Editing a nanobody against a TerB family protein

The target was a TerB family tellurite resistance protein from Bacteroidales.

Target sequence: MDALVKSQFLCLYCMVLADGIIDALEMEKLYKIGTEQYGLTQAEITSAVRDAGTSFIFPESLPDKIRLLMNLAEIALADNDIDPTEKALMRKYIIKMGFLESNADGISDFIFSAVQNHLTLEQVLNSISNN

Starting nanobody sequence: QVQLVESGGGSVQAGGSLRLSCAASGVTLSNAATGWFRQAPGKQREFVAAIAAGDEATYYADSVKGRFTITRDNAKNTMYLQMDSLKPEDTAVYYCNALKIDEGDQLYSYWGQGTQVTVSS

In silico complex, binder last:
């Protein structure tokens, strides 16, 4: 498994673990993202979560950063409620991806609203730029 | 210097209407994702409505669909929120927001100071 793919997937798994309780709906979203977006088998997903504890490598491009943030929000919204621990973890990842701390809350609010309204990555990218 | 200034807040009885305005300087609202958020006392700030930059697609929270309408006047660089059929649960401070890409693929988030909306039963 590519190190960047593994790192991104482990970020998603940390969101599932954020409140210390593994939620069935969040795990279902995690497996769906892993299989559909990352091309992973269930065995590869199980192996990746077992190997948790590696350092995180974040995407470099803005589209890839936004994709990861949207996937994180989708997991956090699996039960239609955002736990404060999940919100704090989202903020931490935004900063670690290289966004300024002063913008982190606004970016978080935007990403959560986009996922709540079922926007695609392309729609999100288009909404913040004027072609 | 970017500045967003809300106006049009106030007190109204349930069933009434208000129109909020957000005038912007230092940022062109048509080049940003723009919208409204609200915060009631003791609650987290929540999404209300947004307009995309280029194609002006609009999005609404489920709690306000059919009652609120967001618009943008590009010539005046001003965004509006028409609020109809107001309910006591709409009572909050309303903030306008603009989010845009800038130098180094940064996303910059700009907030107004907020305007109070109070809906009495």

All structures and effects described here were computed, and none was measured in an experiment.

The first candidate carried S109A in CDR3, with residues numbered sequentially along each chain. The binder's Ser109 lay against the target's Gly106 and made a backbone hydrogen bond to its Asn103. The edit was expected to hurt, so the starting design remained the running best. Alanine kept both interactions and added packing against Asn103, which left the loss unexplained by the contacts.

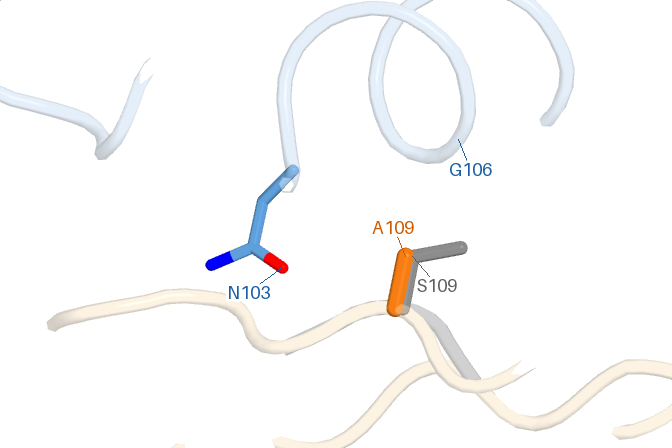
S109A beside target Asn103 and Gly106, with the old side chain in gray, the new one in orange and target residues in blue. These views use one predicted model apiece and draw its polar contacts as dashes; a bond that most other predictions lack is treated as absent in the text.

Q106E+Y108F+S109G changed Ser109 together with two neighbors: Gln106, which hydrogen-bonded to the backbone of target Gly98 and Leu100, and Tyr108, which rested on that leucine. By the model, this candidate was far less likely to bind, and it was dropped. It could not be placed reliably on the target. Glutamate cannot donate hydrogen bonds as glutamine does, and glycine loosens a backbone, but no single edit could be blamed.

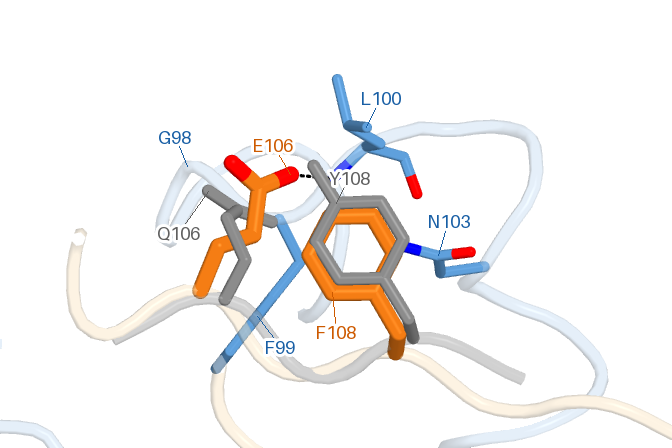
Q106E+Y108F with target Gly98, Phe99, Leu100 and Asn103.

Q106T replaced only the glutamine that bonded to the backbone of target Gly98 and Leu100. The result was expected to be a much weaker binder than the starting design, and no dependable complex emerged. Threonine is polar but short and branched, so it probably could not reach the target loop as the glutamine amide had.

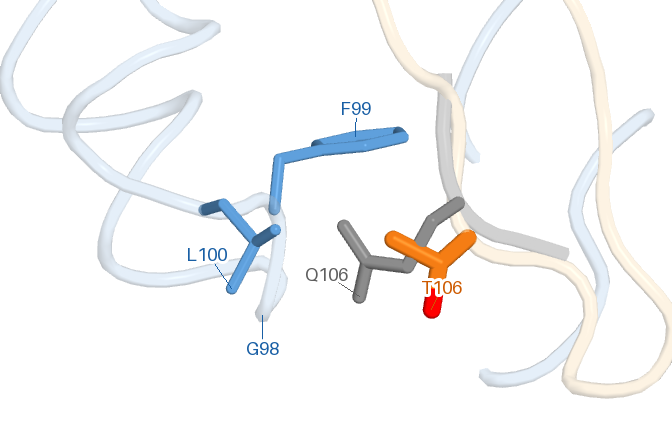
Q106T near target Gly98, Phe99 and Leu100.

Next came N31K+A33L+E56G. In CDR1, Asn31 touched and hydrogen-bonded to target Asn130, while Ala33 met target Phe110 and shared a backbone hydrogen bond with Ser127. Glu56 in CDR2 had no lasting contact. This candidate was expected to be a stronger binder and became the running best, with all three edits carried forward.

Lys31 still touched Asn130, and Leu33 now lay against target Phe110, Ser127 and Ile128. The binder's Phe37 and Asn97 also reached Phe110, and its Leu107 reached target Leu62. The hydrogen bonds at positions 31 and 33 disappeared, as did the one from Gln106 to target Leu100. Fuller hydrophobic packing around Phe110 may have outweighed those losses, although the edits were not tested separately.

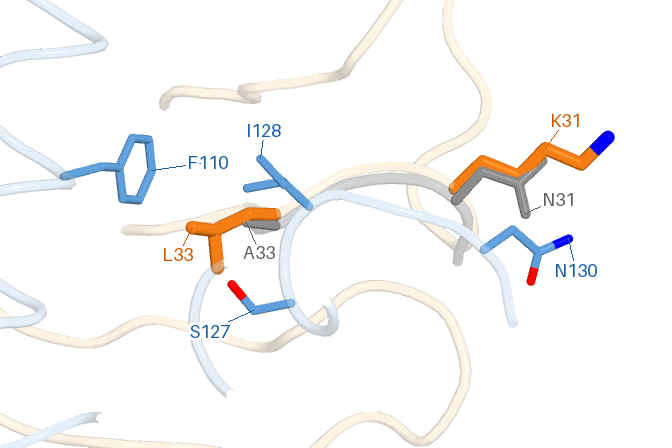
N31K+A33L with target Phe110, Ser127, Ile128 and Asn130.

K31T+L99Y+Q106I altered Lys31, next to target Asn130; Leu99, against target Ile107 and Phe110; and Gln106, bonded to the backbone of target Gly98. The combination was expected to hurt badly and was discarded. Its position on the target was uncertain. Isoleucine has no side-chain hydrogen bond to offer, and tyrosine may have crowded a hydrophobic spot, but their shares of the loss were unknown.

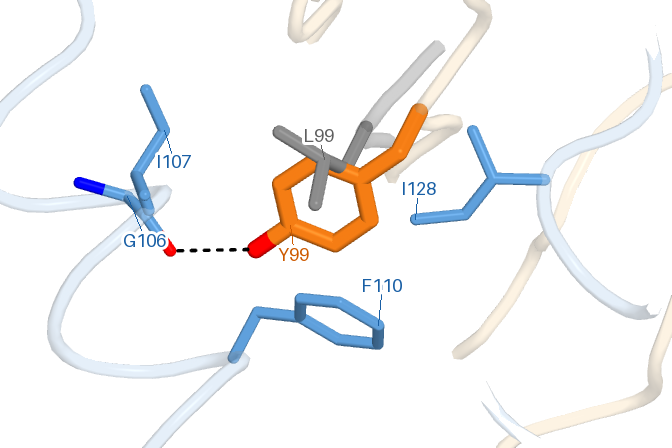
L99Y among target Gly106, Ile107, Phe110 and Ile128.

In S109M, methionine replaced the serine that sat against target Asn103 and Gly106 and bonded to the former through its backbone. Binding was much less likely, by the model, than for the running best, and no convincing bound arrangement was found. Since the small alanine had also hurt, bulk alone seemed an incomplete explanation. The polarity of serine may have mattered too.

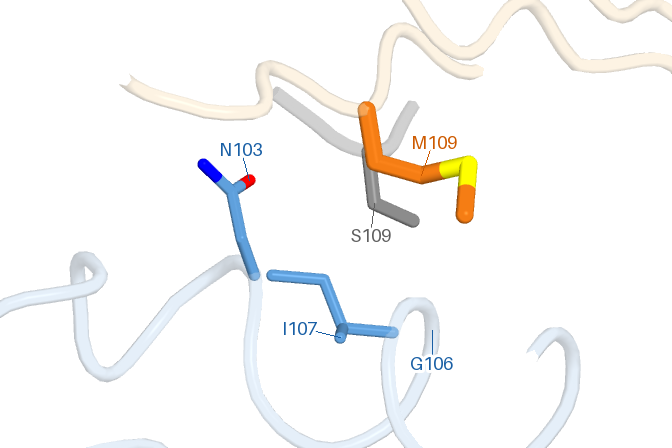
S109M beside target Asn103, Gly106 and Ile107.

Q106N shortened the binder's glutamine, still bonded to the backbone of target Gly98, by one methylene group. A far weaker binder was expected, and the edit was not kept. The nanobody again lacked a reliable placement. Because asparagine retains the amide, the result suggested that this position needed the reach of glutamine as well as its chemistry.

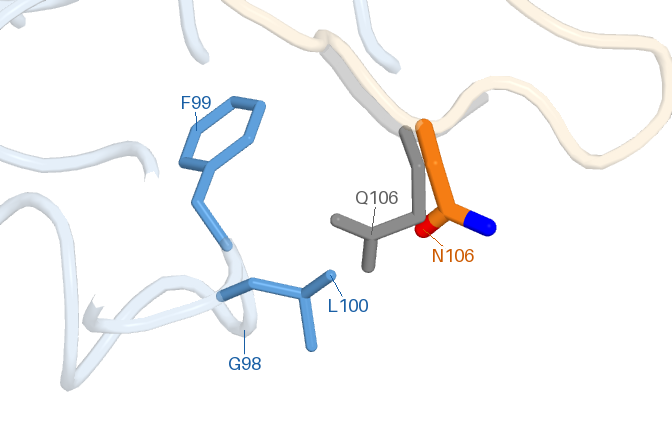
Q106N near target Gly98, Phe99 and Leu100.

L33I exchanged the leucine lying on target Phe110, Ser127 and Ile128 for its isomer. This edit was expected to hurt greatly, so leucine stayed. Isoleucine touched the same residues, but the binder's Phe37 and Asn97 lost contact with Phe110, and its Leu107 with target Leu62. Branching next to the backbone may have shifted how the nanobody sat, loosening contacts some distance from the edit.

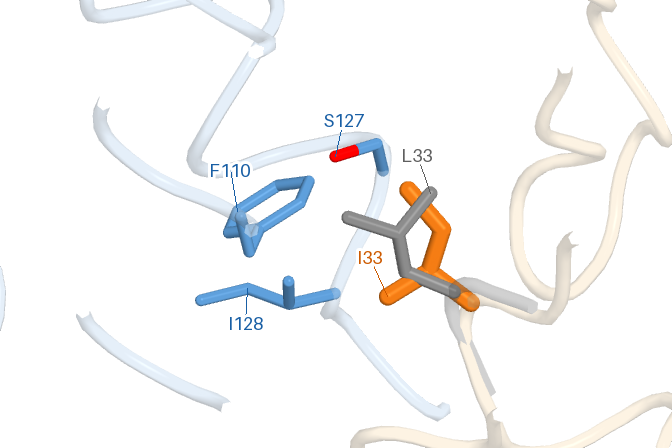
L33I with target Phe110, Ser127 and Ile128.

I101F put an aromatic ring in CDR3, where Ile101 touched target Leu62, Ile128 and Ser129. The model made this candidate far less likely to bind, and the running best was unchanged. There was no trustworthy complex to inspect, but the rigid ring was plausibly too large for the space between those target residues.

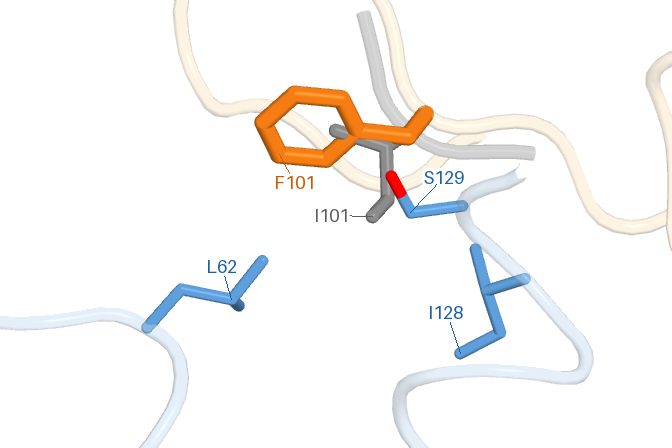
I101F among target Leu62, Ile128 and Ser129.

L107I changed a binder leucine that nestled among target Leu62, Phe99, Ile107 and Ile128 and made a backbone hydrogen bond to Asn103. The candidate was expected to be a weaker binder and was set aside. Isoleucine preserved those contacts, and Gln106 regained its bond to target Leu100, but the binder's Phe37 and Asn97 came away from target Phe110. The new shape may have suited the loop at the expense of packing on the helix.

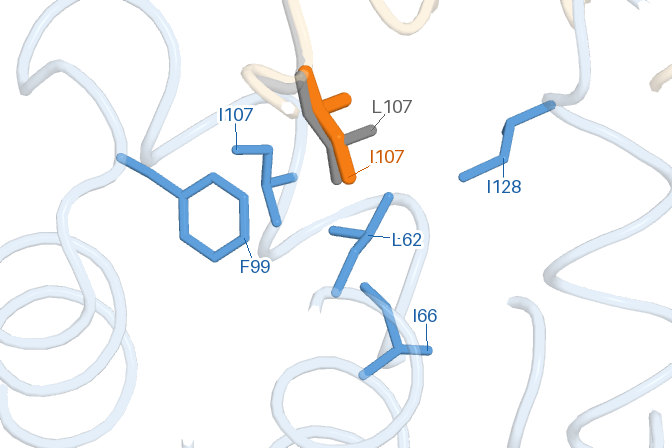
L107I with target Leu62, Ile66, Phe99, Ile107 and Ile128.

I101L made the reverse exchange at the isoleucine that touched target Leu62, Ile128 and Ser129. It was expected to help, and it joined the earlier three edits in a new running best. Leu101 contacted only Leu62, which the binder's Leu107 no longer touched, while Tyr59 in CDR2 gained contact with target Ala114. These contacts did not readily explain the gain. Leucine may simply have fitted with less strain than isoleucine or phenylalanine.

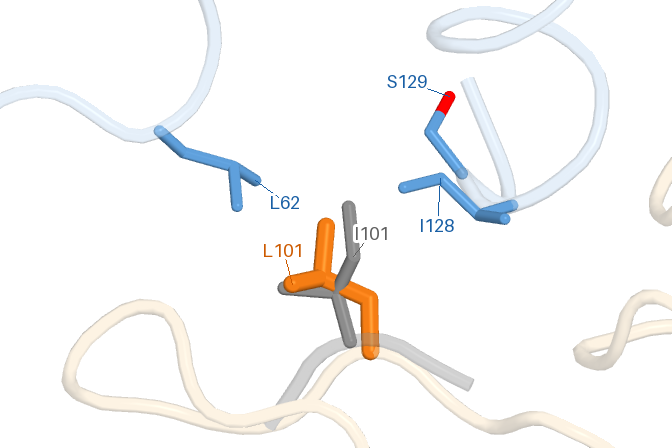
I101L among target Leu62, Ile128 and Ser129.

D105E+Y108R+S109F replaced the CDR3 residues lying against target Leu62, Leu100 and Asn103, respectively. Compared with the new running best, this was expected to be a much weaker binder. Glu105 only grazed target Leu62 and Phe99, and Arg108 only brushed Leu100 and Asn103. Phe109 kept the backbone bond to Asn103 and rested on it and Gly106. Although the bond from Gln106 to target Leu100 returned, Phe37 lost target Phe110, and Tyr59 lost its packing and hydrogen bond with target Ser113. Looser contact in both regions probably contributed.

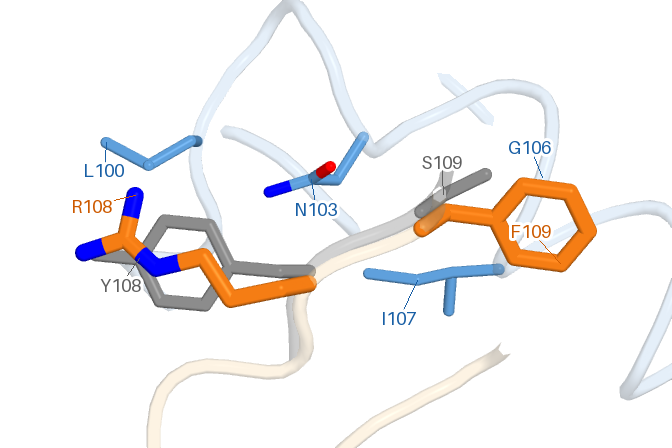
Y108R+S109F with target Leu100, Asn103, Gly106 and Ile107.

G54R+Y108K+S109P involved Gly54, which had no regular partner; Tyr108, on target Leu100; and Ser109, bonded to target Asn103. By the model, the candidate was much less likely to bind, and none of its edits was kept. Arg54 found no partner either, and Lys108 left Leu100 and hardly reached Asn103. Pro109 touched target Asn103 and Gly106 but lost the hydrogen bond, consistent with proline having no backbone NH. Packing on target Phe110, Ser127 and Ile128 also thinned. Together these losses may have outweighed the restored links from Gln106 to target Leu100 and from Leu107 to target Leu62.

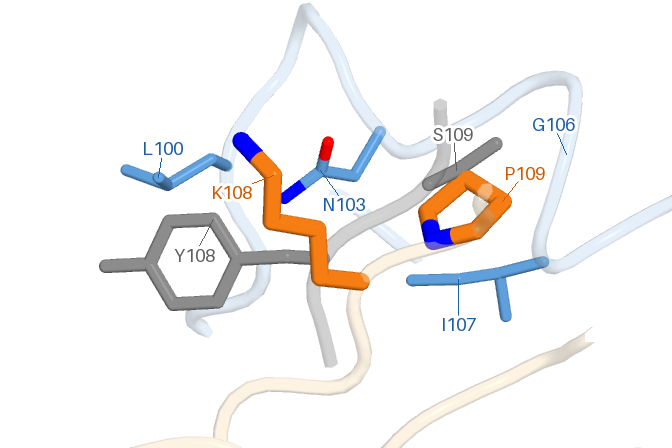
Y108K+S109P with target Leu100, Asn103, Gly106 and Ile107.

Y59Q changed the CDR2 tyrosine that hydrogen-bonded to target Ser113 and lay across Ser113, Ala114, Asn117 and Leu119. The edit was expected to hurt, and tyrosine was retained. Glutamine touched only Asn117 and Leu119, and the hydrogen bond was gone. A flexible amide apparently could not replace a broad ring that both covered the helix surface and carried a hydroxyl.

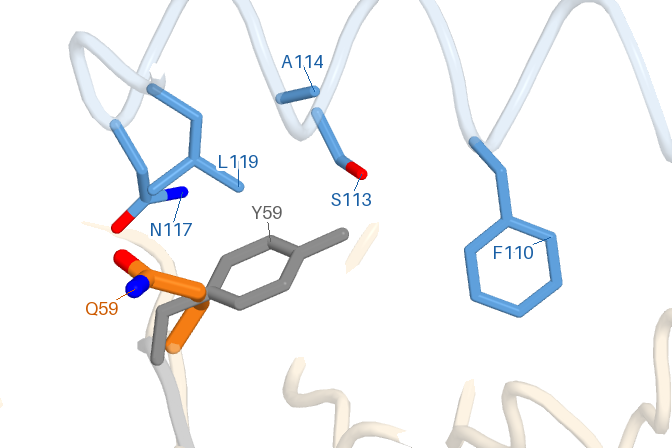
Y59Q beside target Phe110, Ser113, Ala114, Asn117 and Leu119.

D105Y+L107Y+Y108M altered Asp105, on target Leu62; Tyr108, on target Leu100; and Leu107, which met target Phe99, Ile107 and Ile128 and bonded through its backbone to Asn103. A far weaker binder was expected, so the running best stood. No reliable complex was obtained. A larger, more polar tyrosine may have fitted poorly in the hydrophobic site of Leu107, though the other edits could also have been responsible.

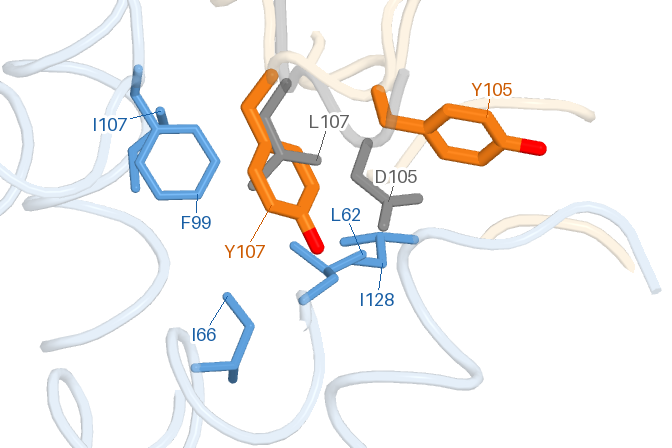
D105Y+L107Y laid onto the earlier design's pose, with target Leu62, Ile66, Phe99, Ile107 and Ile128.

L33V+A52I+Y108V introduced beta-branched side chains at Leu33, which touched target Phe110, Ser127 and Ile128; Ala52, next to target Ser127; and Tyr108, on target Leu100. These edits were expected to hurt severely and were dropped. Val33 and Ile52 kept their predecessors' partners, while Val108 traded Leu100 for target Asn103. Gln106 regained its bond to target Leu100, but the hydrogen bonds from Ala53 to target Ser127 and from Tyr59 to target Ser113 vanished, and Phe37 left target Phe110. The combined changes in shape may have unseated this face of the nanobody.

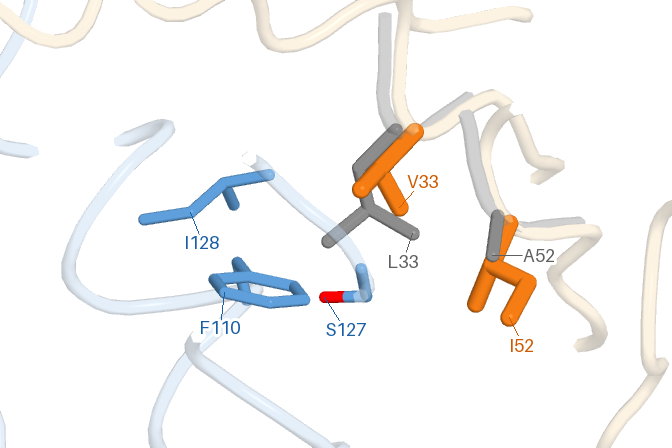
L33V+A52I with target Phe110, Ser127 and Ile128.

The best design overall carried N31K+A33L+E56G+I101L. It was expected to be a much stronger binder than the starting nanobody, and its interface was predicted with confidence.

Final sequence: QVQLVESGGGSVQAGGSLRLSCAASGVTLSKALTGWFRQAPGKQREFVAAIAAGDGATYYADSVKGRFTITRDNAKNTMYLQMDSLKPEDTAVYYCNALKLDEGDQLYSYWGQGTQVTVSS

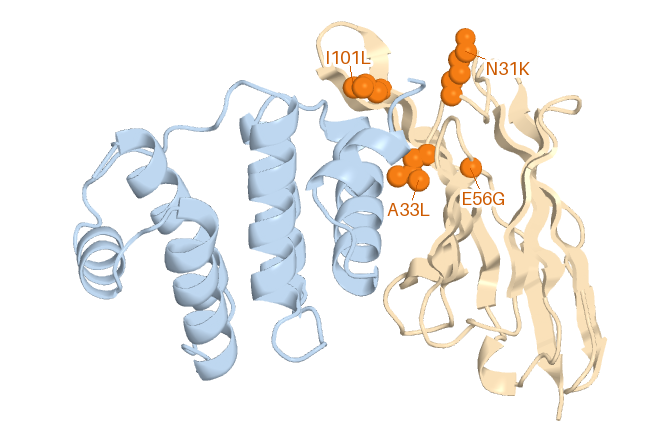
The whole final complex, with the target in pale blue, the binder in pale orange and the side chains that differ from the start as orange spheres.

The predictions favored leucines at binder positions 33, 99, 101 and 107, covering the hydrophobic surface formed by target Leu62, Phe99, Ile107, Phe110 and Ile128. Shape appeared to matter, because leucine outperformed isoleucine in single edits at 33, 101 and 107. Contact between the binder's Phe37 and target Phe110 was present in both improved designs and missing from several poorer ones.

Around that core, the predictions favored glutamine at binder position 106 to reach the backbone of target Gly98, serine at 109 beside target Asn103, and tyrosine at 59 to cover and bond to target Ser113. The best design also kept Tyr108 on target Leu100, a salt bridge from Arg45 to target Asp109 and a backbone bond from Ala53 to target Ser127, though none of these was tested alone. The changes to avoid, by the model, were shorter side chains at 106, replacements for Ser109 or Tyr59, and beta-branched or aromatic residues in place of the core leucines.